# Optimising an Antibody Fv against a Ger(x)C Family C-terminal Domain

## The target surface and the starting design

The surface covered by the binder is formed by neighbouring β-strands, with a helix at one edge. It is strongly charged: lysines and acidic residues lie close together along the strands, and the helix also carries both. A binder here must therefore satisfy charges of both signs while finding enough carbon surface to pack against. The target is the Ger(x)C family spore germination C-terminal domain-containing protein from *Alkalihalobacillus deserti*, a family associated with the germination of bacterial spores.

The binder is an antibody Fv, comprising a heavy and a light variable domain. Residues are numbered sequentially along each chain. No molecule described here was made or assayed; structures and binding outcomes alike are computed.

Target sequence: MNDGEIGIELSESKSDIEPKFQDDKLSIKVKITGEADVAEVNTKLNLMSSNVFTELEKKTNNEIKDVVLKVISSAQKEFKSDIFGFGEIVHQKNSKEWAKLKESWRESFPDVPVDVHVDIKIQRTGTISDPFQNELIKE

Starting design: VH: EVQLLESGPGLVKPSQTLSLTCTVSGGSISSAFFYWSWIRQHPGKGLEWIGYIYYAGFPFYNPSLKSRVAMSVDTSKNQFSLTLSSVTAADTAVYYCARESDDGSDGSIWGQGTLVTVSS VL: DIQMTQSPSSLSASVGDRVTIACRASQSVSNYLNWYQQKPGKAPKLLIYAASRLQSGVPSRFSGSGSGTDFTLTISSVRPEDFATYFCQQLWDRPFTFGQGTKVDIK

Backbone model:
Amino acid sequence: MNDGEIGIELSESKSDIEPKFQDDKLSIKVKITGEADVAEVNTKLNLMSSNVFTELEKKTNNEIKDVVLKVISSAQKEFKSDIFGFGEIVHQKNSKEWAKLKESWRESFPDVPVDVHVDIKIQRTGTISDPFQNELIKE
Amino acid sequence: EVQLLESGPGLVKPSQTLSLTCTVSGGSISSAFFYWSWIRQHPGKGLEWIGYIYYAGFPFYNPSLKSRVAMSVDTSKNQFSLTLSSVTAADTAVYYCARESDDGSDGSIWGQGTLVTVSS
Amino acid sequence: DIQMTQSPSSLSASVGDRVTIACRASQSVSNYLNWYQQKPGKAPKLLIYAASRLQSGVPSRFSGSGSGTDFTLTISSVRPEDFATYFCQQLWDRPFTFGQGTKVDIK
């Protein structure tokens, strides 16, 4: 993961997918949670400042969201193939509604609305000071 | 109906660790689309957000407390927990657990609260 | 941290009065704003979420408005059971801070 002048490395993550039905209309919610570290610093940004760190976290989450949306859009619009298994998840979580959808799923999948939400914590690389012993090259 | 209930010792000595557990009933803690929070209210003062955790075990802490706070989840017991180390009298408060949605589309649900007193 | 400032800190109202409580954020929080009611000895109870959406089971005399930095909770016609302290909370940025509270006394 790359955030312009600052490298970000995911250390742990989890993806969750949940179907949602409203008025017999299906949508998919995708949630990504996890933790990431500052891995590379190419600028003199003050990473001890909570304002800078908060903006870095928001930007990183938005960039991850955009990448995920592009991959989903490719599967829906270009390949028209449910490579993520959304159909199976609908089946597992709501078999009654899946029964209505399964015969036409190939035609329906490309048009299913997908809402992606990302909440990744950007960890400070410990208490960063100017001492070189802390391997600042990873920041 | 989802309900949350805080439990743990009501009296803790200075320098010890405060431990609390929130038990969730009427619903599952294993949902990524809610987060599970701890909030405290000091006597005669306002509310302070302590942090939250997702069921997968990813916590987010108030920076003012992060060196002393830890949170965990036990999905098999439908519970999440808070520890706060090295307590002082300033940590005396009513502690609440809560379920919240991070997209603002769903209402928060709070437990009844439990008073923790830190006294020598 | 985003600071949340409520005004007034307290007020007195007669039954039937319109009550308005303001909450101001130190920076934009979009519509990520909750309003809570807290009665003595009880947990806060959610009234309004997403700035303007009424929580299920909350009387329609409660309403919320605003976005960005300026928010308002309104009680259109105060009832005796509305004697309480009211808090706003932003849920835009961690830490999710609360206003200092507004105490409403009913006469």

In the starting model, the heavy chain covered the strands. Heavy F33 lay over E18, K29, V30 and K31 of the target, and heavy D102 and D103 formed salt bridges with K31 and K29. Heavy Y54, Y55, F58 and F60 extended the contact across the sheet. The light chain reached the helix, where light D93 paired with K58 and light R94 with E57, as well as with D119 on a strand. In each round, substitutions were made on the current lead, which was replaced only when a variant was predicted to be better.

## Heavy F33L

The first round replaced heavy F33, in CDR-H1, with leucine. The phenylalanine had packed against target residues E18, K29, V30 and K31. The affinity of the F33L variant for the target was estimated to be lower than that of the starting design, which remained the current lead. The model gave no dependable placement for L33, so its contacts are unknown. Leucine is still hydrophobic but lacks an aromatic ring, and that loss may have weakened packing over the lysines.

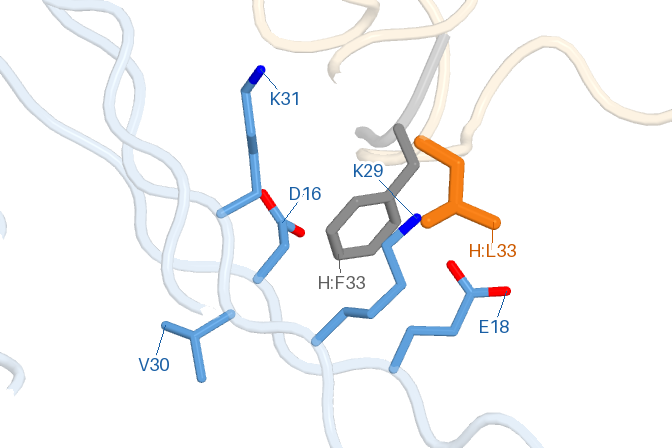
Close-up of heavy F33L laid onto the earlier design's pose, with the old side chain in gray, the new one in orange and target residues D16, E18, K29, V30 and K31 in blue. Dashes in these pictures mark polar contacts in a single prediction; the text goes by what most predictions agree on, which may be fewer bonds.

## Heavy Y55W with light D93E and R94Y

This round combined three substitutions: heavy Y55W in CDR-H2, and light D93E and R94Y in CDR-L3. Heavy Y55 had packed on target K14 and D16 and hydrogen-bonded to D16. Light D93 had held K58 through a salt bridge, while light R94 had bridged E57 and D119. In the triple variant, recognition of the target was predicted to be poorer, and the current lead was kept. The new side chains could not be placed with confidence. R94Y removed a positive charge that had faced two acids, a plausible cost, but the three effects cannot be separated.

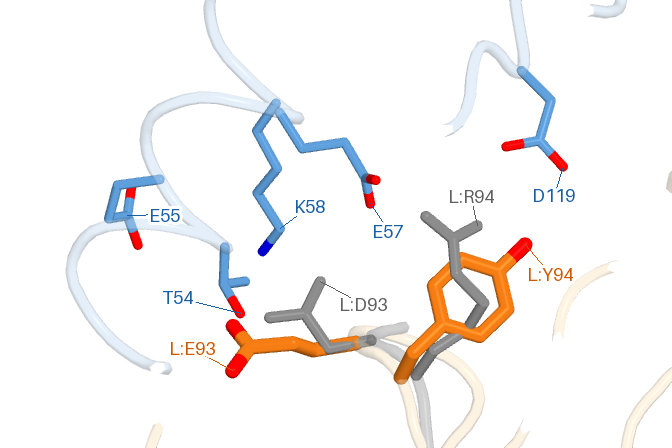
Close-up of light R94Y and D93E laid onto the earlier design's pose, with target residues T54, E55, E57, K58 and D119.

## Heavy Y55K and F58S with light W92K

Heavy Y55K and F58S were tested together with light W92K. Heavy Y55 had the contacts with K14 and D16 already described. Heavy F58 had packed across target E12, S13, T33, G34 and E35, and light W92 had made only marginal contact with K58. As far as binding the target went, the combination was computed to be detrimental, and it was not carried forward. No trustworthy contacts were obtained for the replacements. Serine offers far less surface than phenylalanine, and two of the new lysines were introduced near target lysines, so lost packing and charge repulsion may both have contributed.

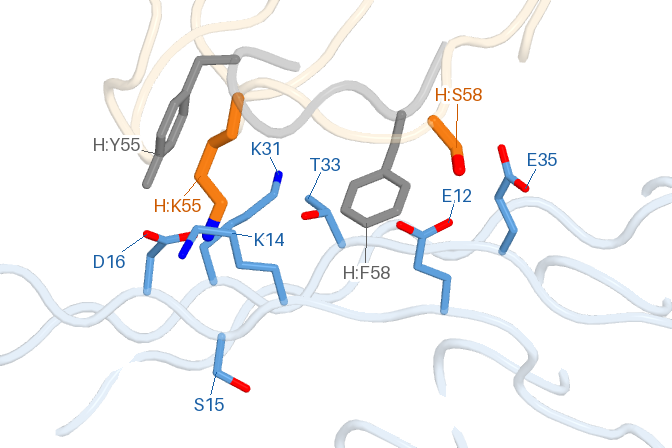
Close-up of heavy F58S and Y55K laid onto the earlier design's pose, with target residues E12, K14, S15, D16, K31, T33 and E35.

## Heavy F33H and D102N with light D93E

Heavy F33H was joined by heavy D102N, in CDR-H3, and light D93E. Heavy F33 had packed on E18, K29, V30 and K31. Heavy D102 had formed a salt bridge with K31 and both hydrogen-bonded to and packed on H117, while light D93 had paired with K58. The modelled variant was less sticky toward the target than the current lead, which stayed in place. Its binding arrangement was too uncertain for new contacts to be read. D102N removed the negative charge facing K31, which may have mattered, though the other two substitutions could equally have contributed.

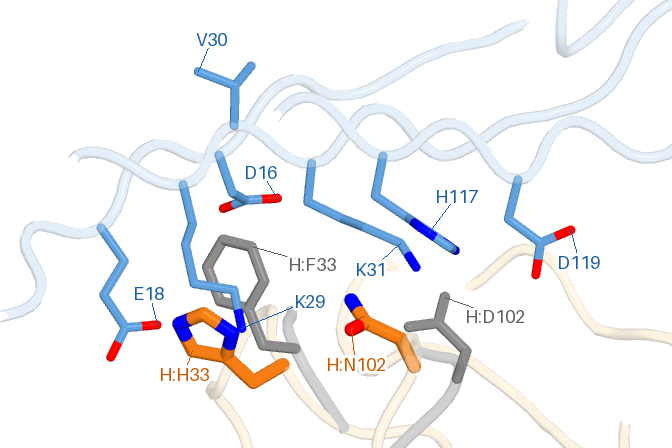
Close-up of heavy F33H and D102N laid onto the earlier design's pose, with target residues D16, E18, K29, V30, K31, H117 and D119.

## Heavy Y55I

Here heavy Y55I was examined alone. The tyrosine had packed on target K14 and D16 and hydrogen-bonded to D16. The predicted affinity went down, and the substitution was discarded. The model did not settle on a reliable position for I55. Isoleucine has neither the aromatic ring nor the hydroxyl of tyrosine; either loss could account for the result, and this round alone could not distinguish them.

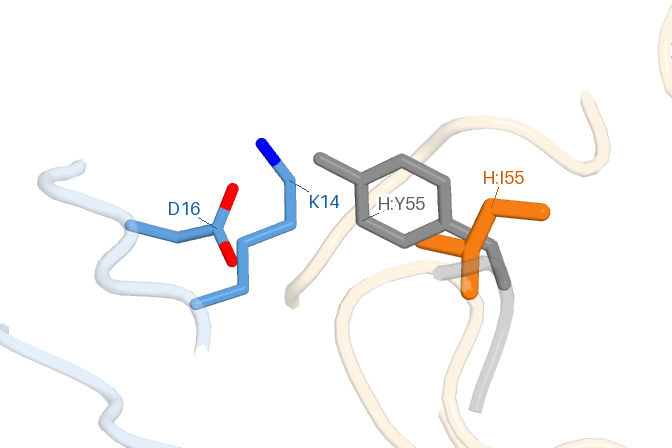
Close-up of heavy Y55I laid onto the earlier design's pose, with target residues K14 and D16.

## Light D93Q

Light D93, which had packed on and formed a salt bridge with target K58, was replaced by glutamine. The D93Q variant's affinity for the target was estimated to be higher than that of the current lead, so Q93 was carried forward. The salt bridge gave way to a hydrogen bond with K58, while heavy D102 lost its hydrogen bond and packing with H117. These changes do not by themselves explain a gain. One possible reason is that a neutral side chain avoids repulsion from the acids E55 and E57 on the same helix.

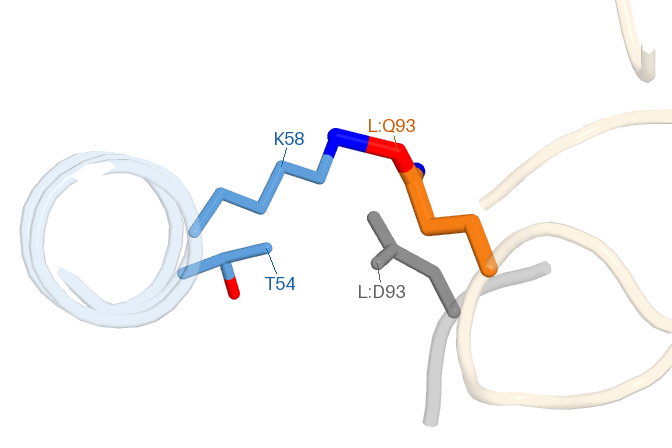
Close-up of light D93Q, with target residues T54 and K58.

## Heavy F33Q and Y55F with light R94G

With Q93 in place, heavy F33Q and Y55F were combined with light R94G. At this stage heavy F33 packed on target E18 and K29, heavy Y55 packed on K14 and hydrogen-bonded to D16, and light R94 retained its salt bridges with E57 and D119. Recognition of the target was predicted to be much poorer, and none of the three was kept. No firm contacts emerged for the new residues. The variant lost both an aromatic ring at heavy 33 and a positive charge at light 94, a likely but undivided source of the large drop.

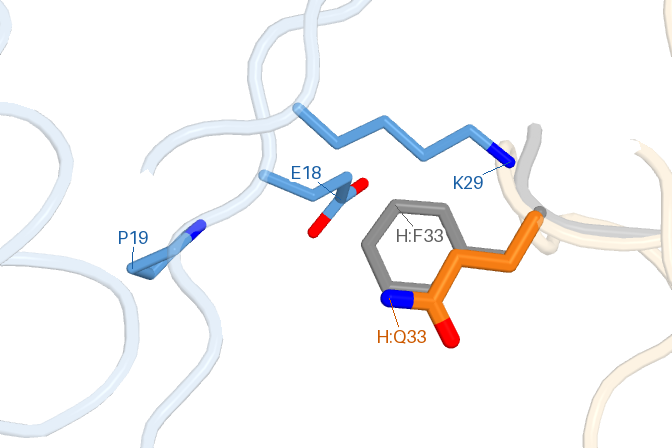
Close-up of heavy F33Q laid onto the earlier design's pose, with target residues E18, P19 and K29.

## Heavy P59L with light Q27N

Heavy P59L, in CDR-H2, was paired with light Q27N, in CDR-L1. Heavy P59 had lain at the margin of target E35 and K121, and light Q27 had made no lasting contact. For binding the target, the pair was predicted to be strongly beneficial, and both substitutions entered the current lead. The backbone of L59 hydrogen-bonded to K121, while N27 hydrogen-bonded to and packed on N51 of the helix. Heavy F33 also gained packing on H117, although some tyrosine and F60 contacts with D119 were lost. A leucine backbone can form hydrogen bonds that proline's cannot, which may have helped, but the two substitutions were never tested apart.

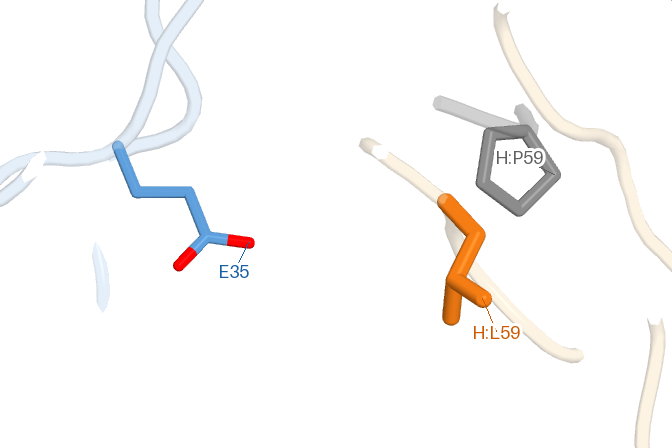
Close-up of heavy P59L, with target residue E35.

## Heavy A32S and S108A

Heavy A32S and S108A were introduced together. Heavy A32 had packed on target D16 and K31, with a backbone hydrogen bond to K31; heavy S108 had made no steady contact. The double variant was modelled as less sticky toward the target, and the current lead was unchanged. S32 kept the alanine's contacts and added a hydrogen bond to D16, and A108 still touched nothing. Elsewhere, however, heavy F33 lost its packing on H117, heavy Y55 its packing on D16, and heavy D102 its hydrogen bond to H117. These losses may have outweighed the added bond.

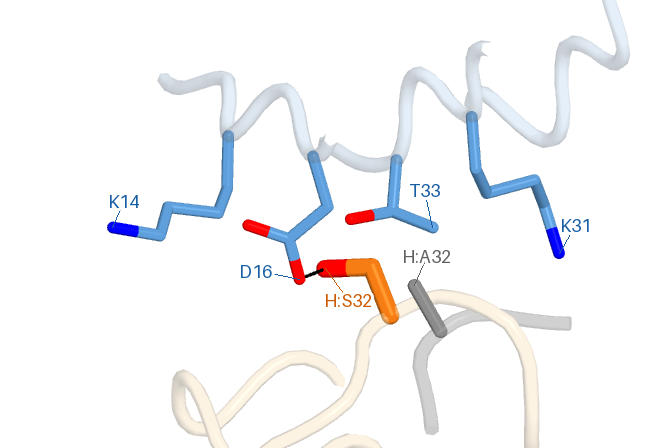
Close-up of heavy A32S, with target residues K14, D16, K31 and T33.

## Heavy F33L, Y52V and Y54Q

Leucine returned at heavy 33, now alongside heavy Y52V and Y54Q. Heavy F33 had packed on E18, K29, V30, K31 and H117. Heavy Y52 had been only loosely associated with D119, and heavy Y54 had hydrogen-bonded to K31 and D119 while packing on T33 and D119. The predicted affinity fell a long way, and all three substitutions were dropped. Their new contacts could not be resolved. Three aromatic rings were lost at once, which probably reduced packing across the strands, but their individual shares are unknown.

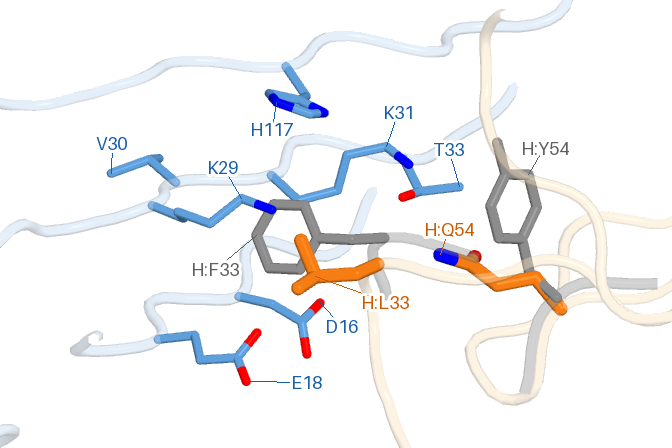
Close-up of heavy F33L and Y54Q laid onto the earlier design's pose, with target residues D16, E18, K29, V30, K31, T33 and H117.

## Heavy S31E, Y55F and A56N

Three heavy-chain substitutions were made here: S31E in CDR-H1, and Y55F and A56N in CDR-H2. Heavy S31 had sat near E18 with little contact, heavy Y55 had packed on and hydrogen-bonded to K14 and D16, and heavy A56 had packed on K14. The triple variant's affinity was estimated to be higher than that of the current lead, and all three were carried forward. E31 formed a salt bridge with K20. F55 kept its packing on D16 but lost the hydrogen bonds, while N56 gained side-chain hydrogen bonds to D16 and T33 and a backbone one to K14. The new polar contacts may have compensated for the missing hydroxyl, though the gain belongs to the set.

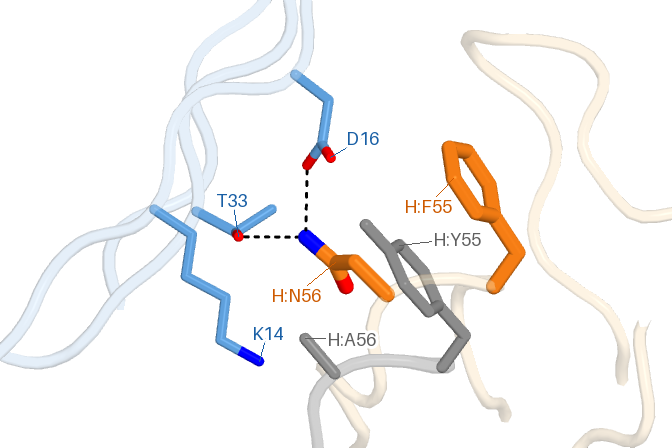
Close-up of heavy A56N and Y55F, with target residues K14, D16 and T33.

## Heavy F60H

Heavy F60, which packed on target K121, was replaced by histidine. Recognition of the target was predicted to be intact, at about the level of the current lead, and F60 was retained. H60 still packed on K121, although light R94 lost its salt bridge with D119. Histidine is also a flat aromatic residue, which may be why it served about as well.

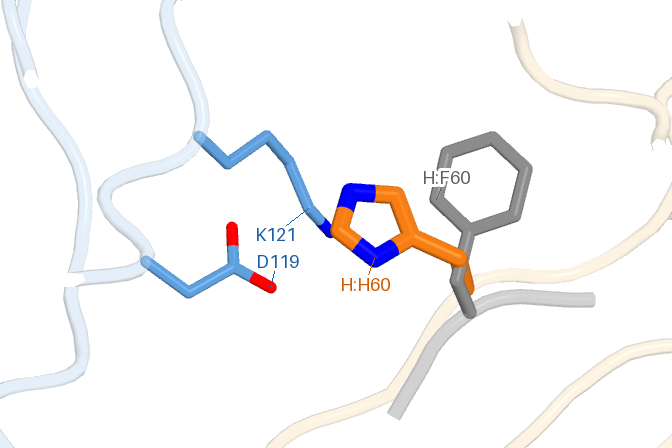
Close-up of heavy F60H, with target residues D119 and K121.

## Heavy D102V

Heavy D102V was tested alone. The aspartate had formed a salt bridge with target K31 and had hydrogen-bonded to and packed on H117. For binding the target, the substitution was computed to be severely detrimental, and D102 was kept. V102 still packed on H117 and hydrogen-bonded to it through its backbone, but the salt bridge was gone. Valine carries no charge to pair with K31, the likeliest reason for the large loss.

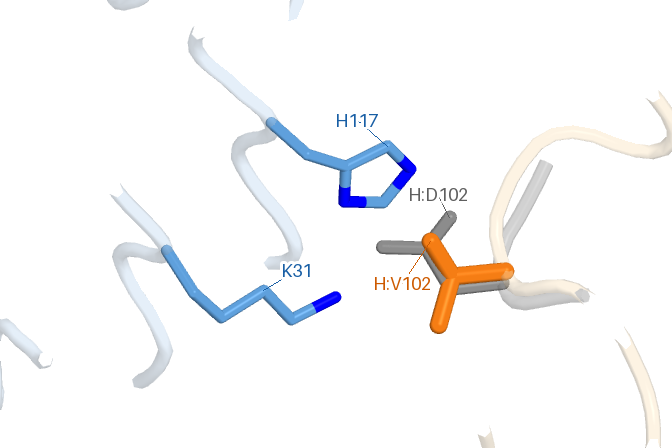
Close-up of heavy D102V, with target residues K31 and H117.

## Light W92Y

Light W92, which packed on target T54 and K58 and hydrogen-bonded to K58 through its backbone, was changed to tyrosine. The modelled binder was neither noticeably more nor less sticky toward the target, and W92 was retained. Y92 preserved these contacts and added packing on and a hydrogen bond to E55. Both residues are aromatic, which may explain their similar performance; the extra bond brought no clear predicted gain.

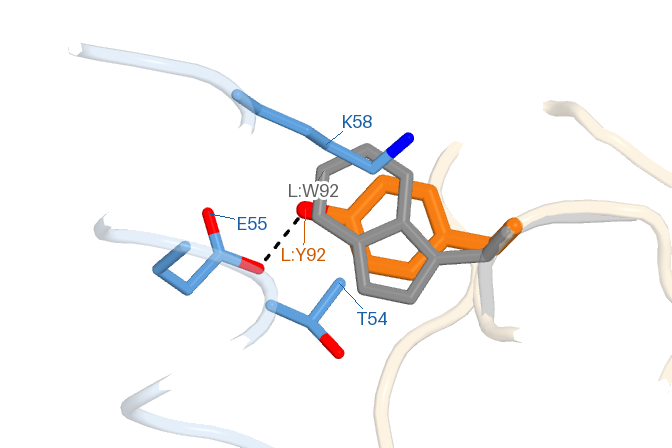
Close-up of light W92Y, with target residues T54, E55 and K58.

## The best design

The best design was the lead established by heavy S31E, Y55F and A56N, which also carried heavy P59L and light Q27N and D93Q. It was predicted to bind far better than the starting design, through a confidently modelled interface. In that model light Q93 hydrogen-bonded to S50, N51 and T54 rather than K58.

Best design: VH: EVQLLESGPGLVKPSQTLSLTCTVSGGSISEAFFYWSWIRQHPGKGLEWIGYIYFNGFLFYNPSLKSRVAMSVDTSKNQFSLTLSSVTAADTAVYYCARESDDGSDGSIWGQGTLVTVSS VL: DIQMTQSPSSLSASVGDRVTIACRASNSVSNYLNWYQQKPGKAPKLLIYAASRLQSGVPSRFSGSGSGTDFTLTISSVRPEDFATYFCQQLWQRPFTFGQGTKVDIK

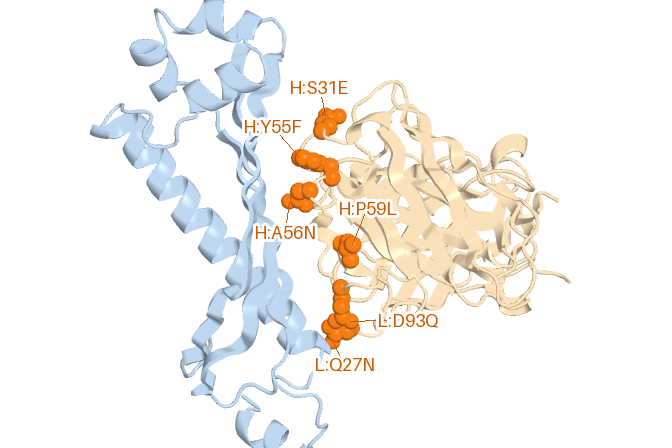
The whole final complex, with the target in pale blue, the binder in pale orange and the side chains that differ from the start shown as orange spheres.

## What this target wants from a binder

The predictions favor an aromatic centre surrounded by well-matched polar groups. Heavy 33 should remain phenylalanine, over K29, V30, K31, D115 and H117: leucine was worse alone, and leucine, histidine and glutamine all appeared in losing combinations. Heavy 102 needs an acid facing K31, since valine, tested alone, was far worse. At heavy 55, isoleucine alone was unfavorable, whereas phenylalanine was accepted alongside E31 and N56, so the ring seems to matter more than the hydroxyl.

Around this centre, heavy E31 suits K20, and heavy N56 suits D16 and T33, though their separate contributions are unproven. The same caution applies to heavy L59 near K121 and light N27 beside N51. Facing the helix, light 93 favors neutral glutamine over aspartate, while light 92 tolerates either tryptophan or tyrosine. Light R94 is best kept opposite E57 and D119, as both variants lacking it were worse, albeit in combinations. Heavy 60 accepts phenylalanine or histidine.

What the predictions advise against is stripping aromatic rings from the strand-facing surface, removing the acid that answers K31, or judging a substitution by its own new bond alone: heavy A32S, made together with S108A, gained one while contacts elsewhere were lost.